# Nanobody designs against a PaaI family thioesterase

Target, a PaaI family thioesterase from uncultured Psychroserpens sp.: MKTLGAQLISITKGEVVISCTLNDTLTQQHGYFHAGVITSIADVACGYAALSTMPDGSDVLTVEFKTNFIRAAETDTIVAKGSVIKSGRTLTFCEGVVTNKAEDVIYATMQATMICLKPKL

Starting nanobody (VHH), numbered sequentially along the chain: QVQLQESGGGLVQAGGSLRLSCTASGRTISISRDGWFRQAPGKDREFVAAISVVKGSTDNAGSVKGRFTISRDNAKNTVYLQMNSLKPEDTAVYYCAARLLASGSVRYGETYWGQGTQVTVSS

Backbone model:
């Protein structure tokens, strides 16, 4: 695949891992993953993690998040791990961590609050 | 942002089988749920089946329960509808749909639709 390669790597209840490979012209402008891309991938990982703990047919919406950018992501591939801290009936609290492929360098951390909604699909 | 393309429709005799495919392209990482809907001429579009990307759980309309099976290949961003024991009343245009995780703090996720594929079941 020659385009932006965002992929679900693993799914377990309350924990989702996504990889993202640098092929997007927007992310290549400075040789770094843009902060917006990093934030978006962490949010998606948290959203999936939260959804995995919710009742069947639920939808999920991000209420709020905070991202700390710890180190410039000058690399070809980043990994976002979203984890549920606590799952309530309405709100689900998540953490996200964005790392290199080996998961030994941290580029960003996230705290996020998700809300469980009934979908109209 | 997300484009959906159905395939696999056609003409089949009652009692037969078809498998529909729907491949998503574009910014697909946000897809949380896929579904199939159908619309016969002069009727409202109706729900057929849905599957959760992360839970893998499925939901089928009562009229197709036991005959149709939805499944998803996450690596290919492709959802399938295996239709067995087809009846003339299953004749319709079948649409795939993909619902995204919500973006932003105040909005529901968007739903994207394919162009549809015709399924015709002859008696």
């Amino acid at each position: 695949m020659k385009t932006l390669g965002a992929q679900l790597i693993s799914i377990t209840k309350g924990e989702v891992v996504i990889s993202c490979t640098l092929n997007d012209t927007l992310t290549q402008q400075h040789g770094y993953f843009h902060a917006g891309v990093i934030t978006s991938i962490a949010d998606v990982a948290c959203g999936y993690a939260a959804l995995s703990t919710m009742p069947d047919g639920s939808d999920v919406l991000t209420v709020e998040f905070k991202t700390n950018f710890i180190r410039a992501a000058e690399t070809d591939t980043i990994v976002a791990k979203g984890s549920v801290i606590k799952s309530g009936r309405t709100l689900t609290f998540c953490e996200g961590v964005v790392t290199n492929k080996a998961e030994d360098v941290i580029y960003a951390t996230m705290q996020a609050t998700m809300i469980c909604l009934k979908p109209k699909l | 942002q997300v484009q959906l393309q159905e395939s696999g429709g056609g003409l089949v005799q009652a009692g037969g089988s078809l498998r529909l495919s729907c491949t998503a392209s574009g910014r697909t990482i946000s897809i949380s749920r896929d579904g199939w809907f159908r619309q016969a001429p002069g009727k409202d579009r109706e729900f057929v089946a849905a599957i959760s990307v992360v839970k893998g759980s499925t939901d089928n309309a009562g009229s197709v329960k036991g005959r149709f099976t939805i499944s998803r290949d996450n690596a290919k961003n492709t959802v399938y509808l295996q239709m067995n024991s087809l009846k003339p009343e299953d004749t319709a245009v079948y649409y795939c749909a993909a619902r995204l995780l919500a973006s932003g703090s105040v909005r529901y996720g968007e739903t994207y639709w394919g162009q549809g594929t015709q399924v015709t079941v002859s008696s």

All structures and binding outcomes described here came from computation, and none was measured.

## CDR3 and the target's strand residues

Y108P, in CDR3, was predicted to render the binder neither more nor less potent than the starting design. The tyrosine had rested against target L117, whereas the proline found no lasting partner. Binder S103 gained a hydrogen bond to target D43, which may have offset the loss. The starting design was kept.

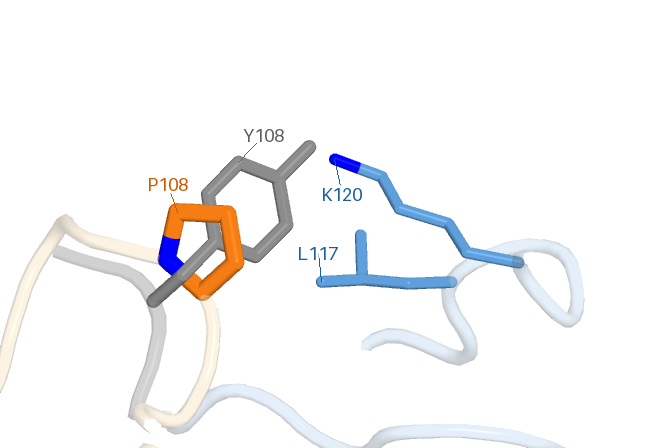
Y108P near target L117 and K120, with the old side chain in gray, the new one in orange and target residues in blue. Here and below, any dashes link polar atoms that lie close in one sampled model; the text follows the consensus of the predictions, so the two can differ.

Prediction placed R107M far below the starting design, and the variant could not be positioned reliably on the target. Binder R107, in CDR3, had only grazed target L61. Methionine removed a positive charge, but so marginal a contact did not explain so large a loss.

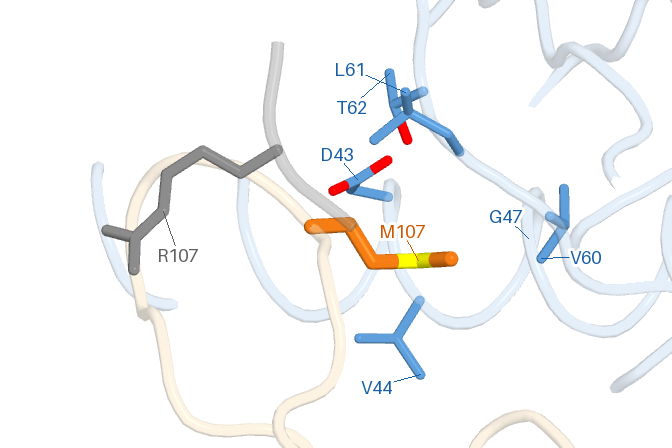
R107M overlaid on the earlier design's pose, with target D43, V44, V60, L61 and T62.

The predicted result for A102G with S103T was a large loss, with no dependable bound structure. In CDR3, A102 had packed against target L61, while S103 had no persistent contact. The pair removed a methyl group from one position and added one to the next, and this design alone could not separate the effects.

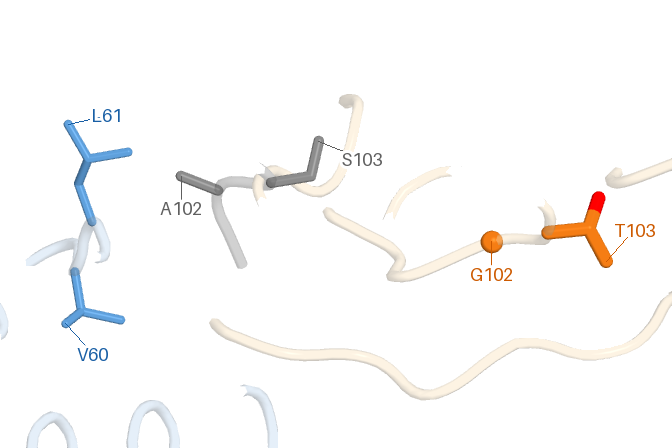
A102G and S103T overlaid on the earlier design's pose, with target V60 and L61.

A102G by itself greatly weakened the modelled interaction and again left the binding mode uncertain. It was therefore sufficient to produce a loss like that of the preceding pair. Glycine removed the methyl group that had met target L61 and allowed more backbone freedom, either of which may have unsettled this version of the loop. Alanine was retained.

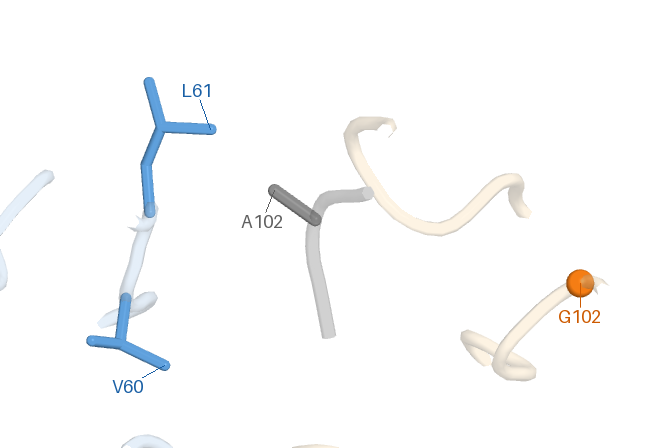
A102G overlaid on the earlier design's pose, with target V60 and L61.

## CDR1 and CDR3 around target Y48

When R33I and L101V were applied together, contact with the target was expected to weaken sharply, and no reliable complex emerged. R33, in CDR1, had lain against target L121, and L101, in CDR3, against V44 and Y48 on a target helix. The shorter valine may have failed to reach that hydrophobic patch, although the loss could not be assigned to either replacement.

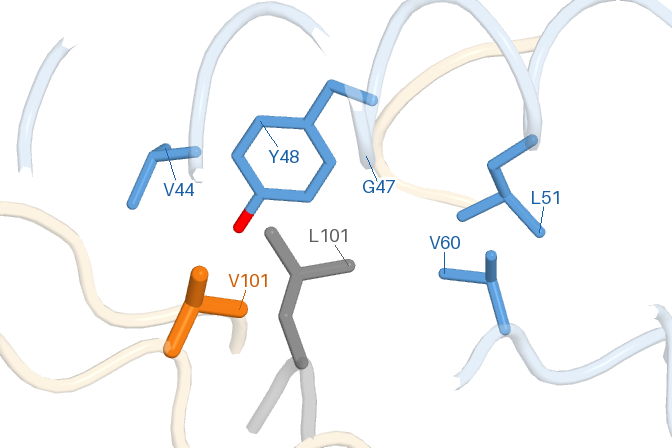
L101V with target V44, G47, Y48, L51 and V60.

S32R with D34E rendered the binder far less potent in the prediction, without a well-defined placement. Both CDR1 residues had been peripheral, S32 brushing target Y48, L51 and D59, and D34 brushing target L121. The longer side chains may have crowded the interface or disturbed the loop, but the original contacts offered little explanation.

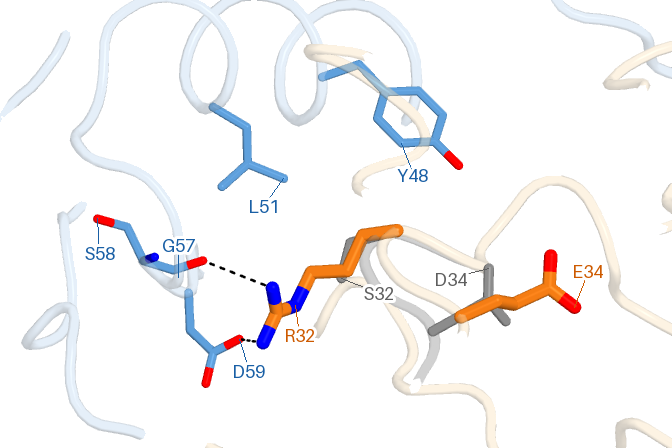
S32R and D34E with target Y48, L51, G57, S58 and D59.

The computed ranking put I29F with R107W far below the starting design, and their contacts could not be established. I29, in CDR1, had nestled against A6, Q7 and I18 in the target's strands, with a backbone hydrogen bond to target Y48. Binder R107 had been only lightly engaged with target L61. The aromatic rings may have been hard to accommodate, though neither was isolated here.

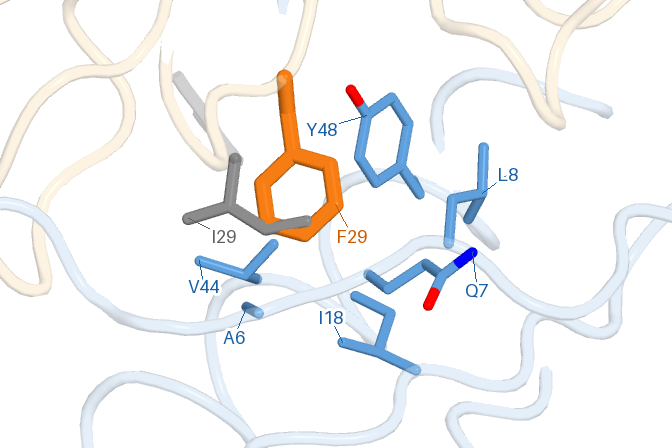
I29F with target A6, Q7, L8, I18, V44 and Y48.

For D34K with S105A, the prediction was a large loss with no settled binding mode. The first replacement reversed a CDR1 charge near target L121, and the second removed a CDR3 hydroxyl at the fringe of target L61 and T62. Such faint contacts did not account for the result. The starting design remained the best design so far.

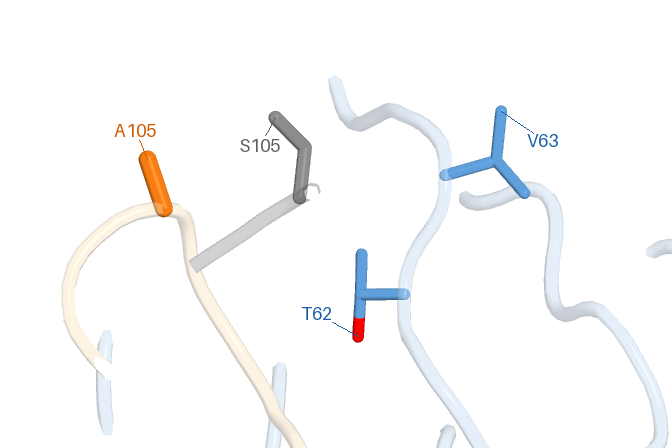
S105A with target T62 and V63.

## CDR3 near target D43 and V60

S103T alone left the predicted interaction about as strong as before. The CDR3 serine had lacked a regular partner, whereas threonine packed against target D43, and the backbone of binder G104 formed a hydrogen bond to the same aspartate. Binder L101 meanwhile lost its contact with target V44. These changes appeared to cancel, and the replacement was not adopted.

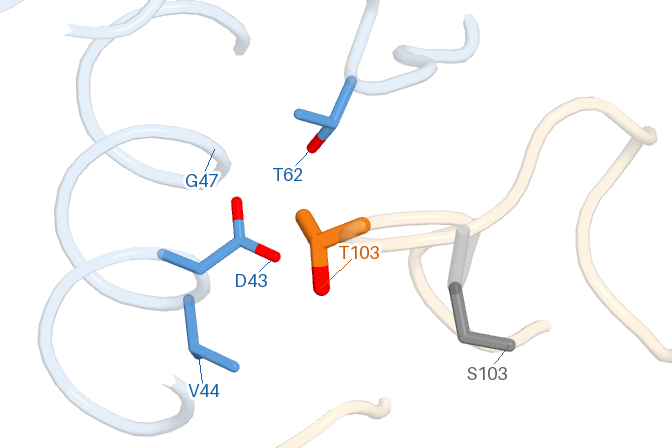
S103T with target D43, V44, G47 and T62.

When A102G and V106G were applied together, contact with the target was predicted to strengthen. Binder position 102 exchanged side-chain packing on target L61 for a hydrogen bond between its backbone and that of target V60. Position 106 made no sustained contact as either valine or glycine.

Because A102G alone had been strongly unfavorable, the second glycine probably changed the shapes available to CDR3, allowing its backbone to meet the target strand. V106G was not tested alone, so whether it needed A102G was unknown. Both replacements were carried forward in the new best design so far.

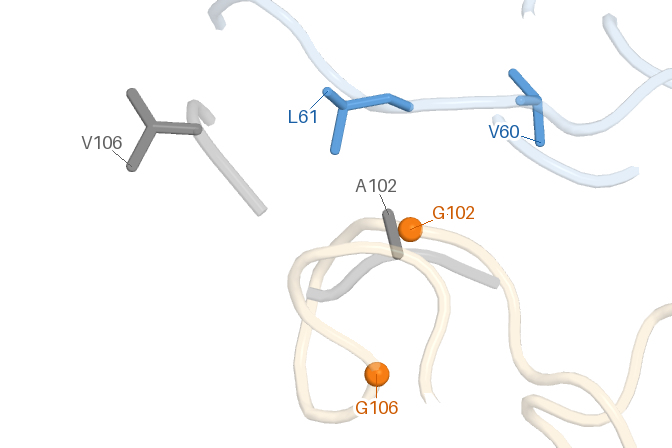
A102G and V106G with target V60 and L61.

## The CDR1 and CDR3 side chains

I29F, now made alone on the design with both glycines, was predicted to render the binder less potent. The CDR1 isoleucine had packed against target A6, Q7, I18 and Y48. Phenylalanine kept A6 and the backbone hydrogen bond to Y48 and reached V44, but gave up the other packing. Binder Y108 picked up target D59 and P119, which was evidently insufficient compensation. The site seemed to suit a branched aliphatic side chain better than a flat ring, and isoleucine stayed.

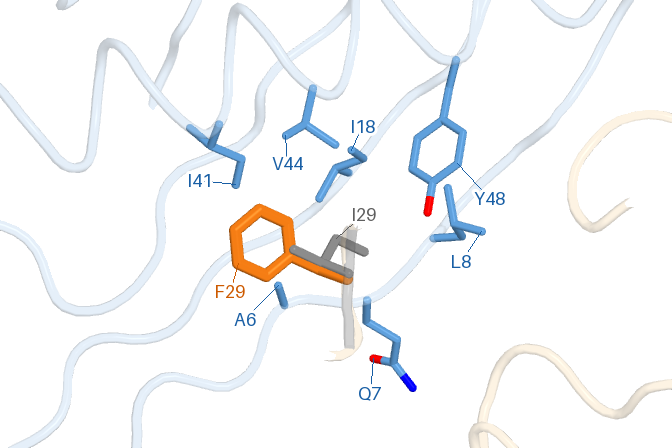
I29F with target A6, Q7, I18, V44 and Y48.

Modelling placed S103P far below the best design so far and yielded no trustworthy complex. In that best design, binder S103 had packed against target T62. Proline restricts backbone rotation and lacks an amide hydrogen, so it may have prevented the neighboring G102 from pairing with target V60. The earlier tolerance of threonine was consistent with a backbone problem rather than a strict need for serine.

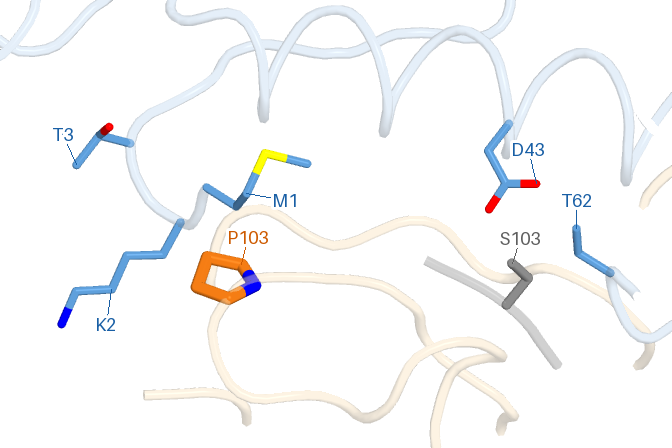
S103P overlaid on the earlier design's pose, with target D43 and T62 and the N-terminal M1, K2 and T3.

The computed outcome for R99Y with L101H, both in CDR3, was a loss. R99 had formed a salt bridge with target D59 and packed against target L121. Tyrosine hydrogen-bonded to D59 and packed against it and target P119, but could not pair charges. At binder position 101, histidine kept target Y48 and exchanged V44 for V60. Both the missing salt bridge and a more polar residue on a hydrophobic patch were plausible causes, and neither replacement was kept.

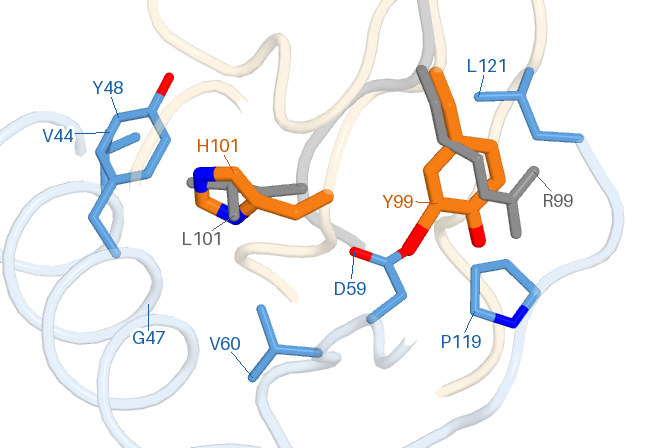
R99Y and L101H with target V44, Y48, D59, V60, P119 and L121.

## CDR1 and CDR2 along the target's helix and loop

R33P with S57T severely weakened the predicted interaction, leaving the binder's position unresolved. R33, in CDR1, had donated a hydrogen bond to the backbone of target S58 and packed against target L121. S57, in CDR2, had hydrogen-bonded to target D56. Proline could not reproduce the arginine's reach, while threonine retained a hydroxyl. This made R33P the likelier cause on chemical grounds, but the two were not tested separately.

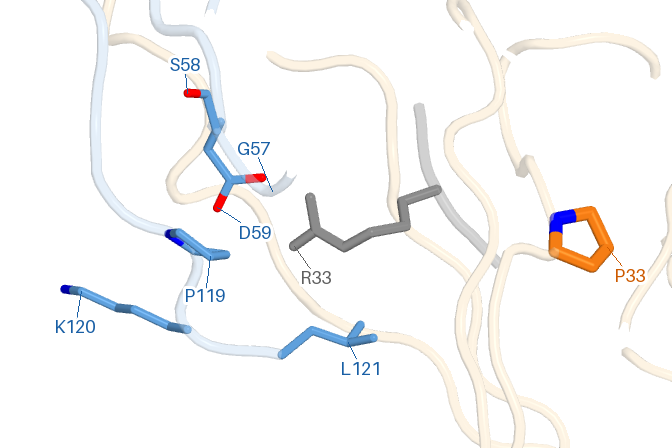
R33P overlaid on the earlier design's pose, with target G57, S58, D59 and L121.

When S30G was applied in CDR1, contact with the target was expected to strengthen. The serine had only skimmed target V44 and Y48, whereas the glycine backbone formed a hydrogen bond to Y48. Binder I29 lost its own backbone bond to Y48 and its contact with target Q7, while binder L101 gained packing against target G47 and V60. Glycine may have let CDR1 settle differently around Y48, allowing L101 to seat more fully. S30G joined A102G and V106G in the best design so far.

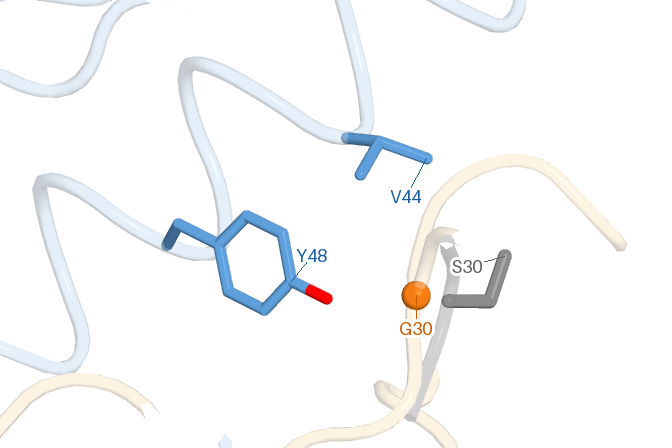
S30G with target V44 and Y48.

## CDR3 and CDR2 on either side of the target's helix

S103T, made on the design with all three glycines, rendered the binder neither more nor less potent in the prediction. The CDR3 serine had made only glancing contact with target D43 and T62, and threonine again packed against D43. As before, the added contact brought no clear benefit, and serine was retained.

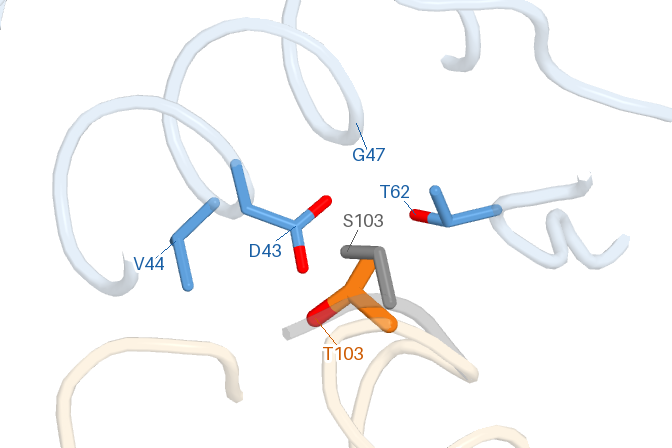
S103T with target D43, V44, G47 and T62.

Prediction put V54Y with K55D, both in CDR2, far below the best design so far, with no credible docking arrangement. V54 had sat among target I11, Y48, L51 and S52, where tyrosine may have been too large. K55 had formed a salt bridge with target D56 and a hydrogen bond to the backbone of target M54. Aspartate would instead bring a negative charge toward D56. Either replacement could have caused the loss.

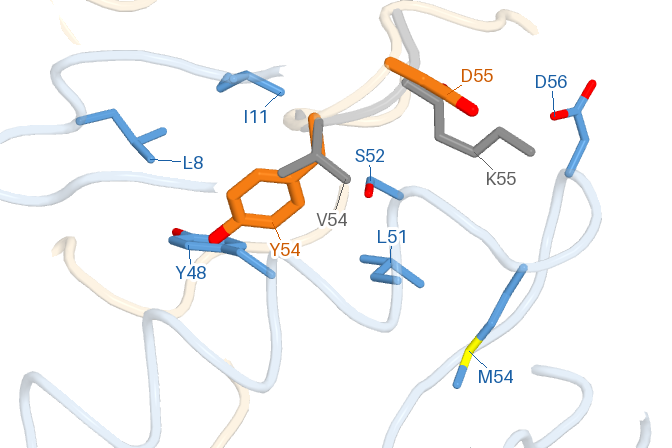
V54Y and K55D overlaid on the earlier design's pose, with target I11, Y48, L51, S52, M54 and D56.

The predicted result for Y108P on the three-glycine design was essentially no change. The CDR3 tyrosine had packed against target L61 and L117, whereas proline kept only a slight contact with L61. Together with the earlier Y108P design, this suggested that the ring's packing contributed little overall. The replacement was not adopted.

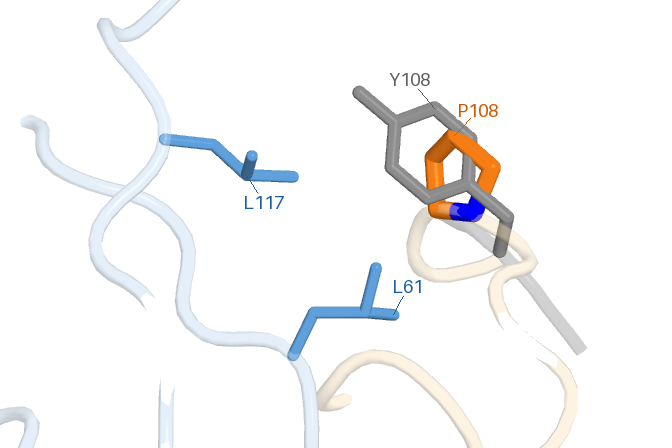
Y108P with target L61 and L117.

## The complete interface

The best design overall carried S30G, A102G and V106G. Its predicted binding ranked far above that of the starting design, although confidence in the modelled interface was only moderate.

Final sequence: QVQLQESGGGLVQAGGSLRLSCTASGRTIGISRDGWFRQAPGKDREFVAAISVVKGSTDNAGSVKGRFTISRDNAKNTVYLQMNSLKPEDTAVYYCAARLLGSGSGRYGETYWGQGTQVTVSS

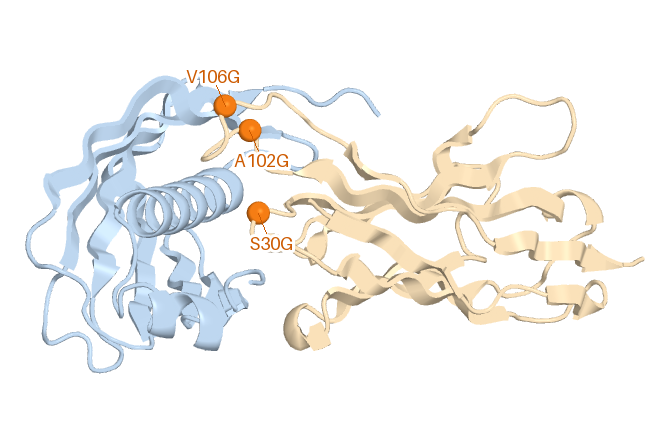
The whole final complex, with the target in pale blue, the binder in pale orange and the side chains that differ from the start as orange spheres.

The predictions favored aliphatic side chains of moderate size around target Y48. Binder I29 packed against target A6, I18 and Y48, binder V54 against target I11, Y48, L51 and S52, and binder L101 against target V44, G47, Y48 and V60. Isoleucine outperformed phenylalanine at position 29 directly, while the evidence at 54 and 101 came only from paired replacements.

The target's acidic residues were met by positive or hydrogen-bonding partners. Binder K55 and R99 formed salt bridges with target D56 and D59, respectively, and binder S57 hydrogen-bonded to D56. Designs that replaced these residues fared worse, though always with another replacement present. At the margins, framework F37 covered target L121, and binder positions 103 and 108 tolerated threonine and proline, respectively.

The predicted gains came from glycines and were accompanied by new backbone hydrogen bonds. Binder G30 joined I31 in bonding to target Y48, and binder G102 paired with the backbone of target V60 when G106 was also present. The predictions argued against A102G without V106G, proline at 103, methionine at 107 and an aromatic ring at 29, and more tentatively against added bulk at 54 or altering binder residues 32 to 34. Overall, they favored a binder with compact hydrophobic side chains around Y48, positive charges facing D56 and D59, and loops free enough to bring their backbones to the target.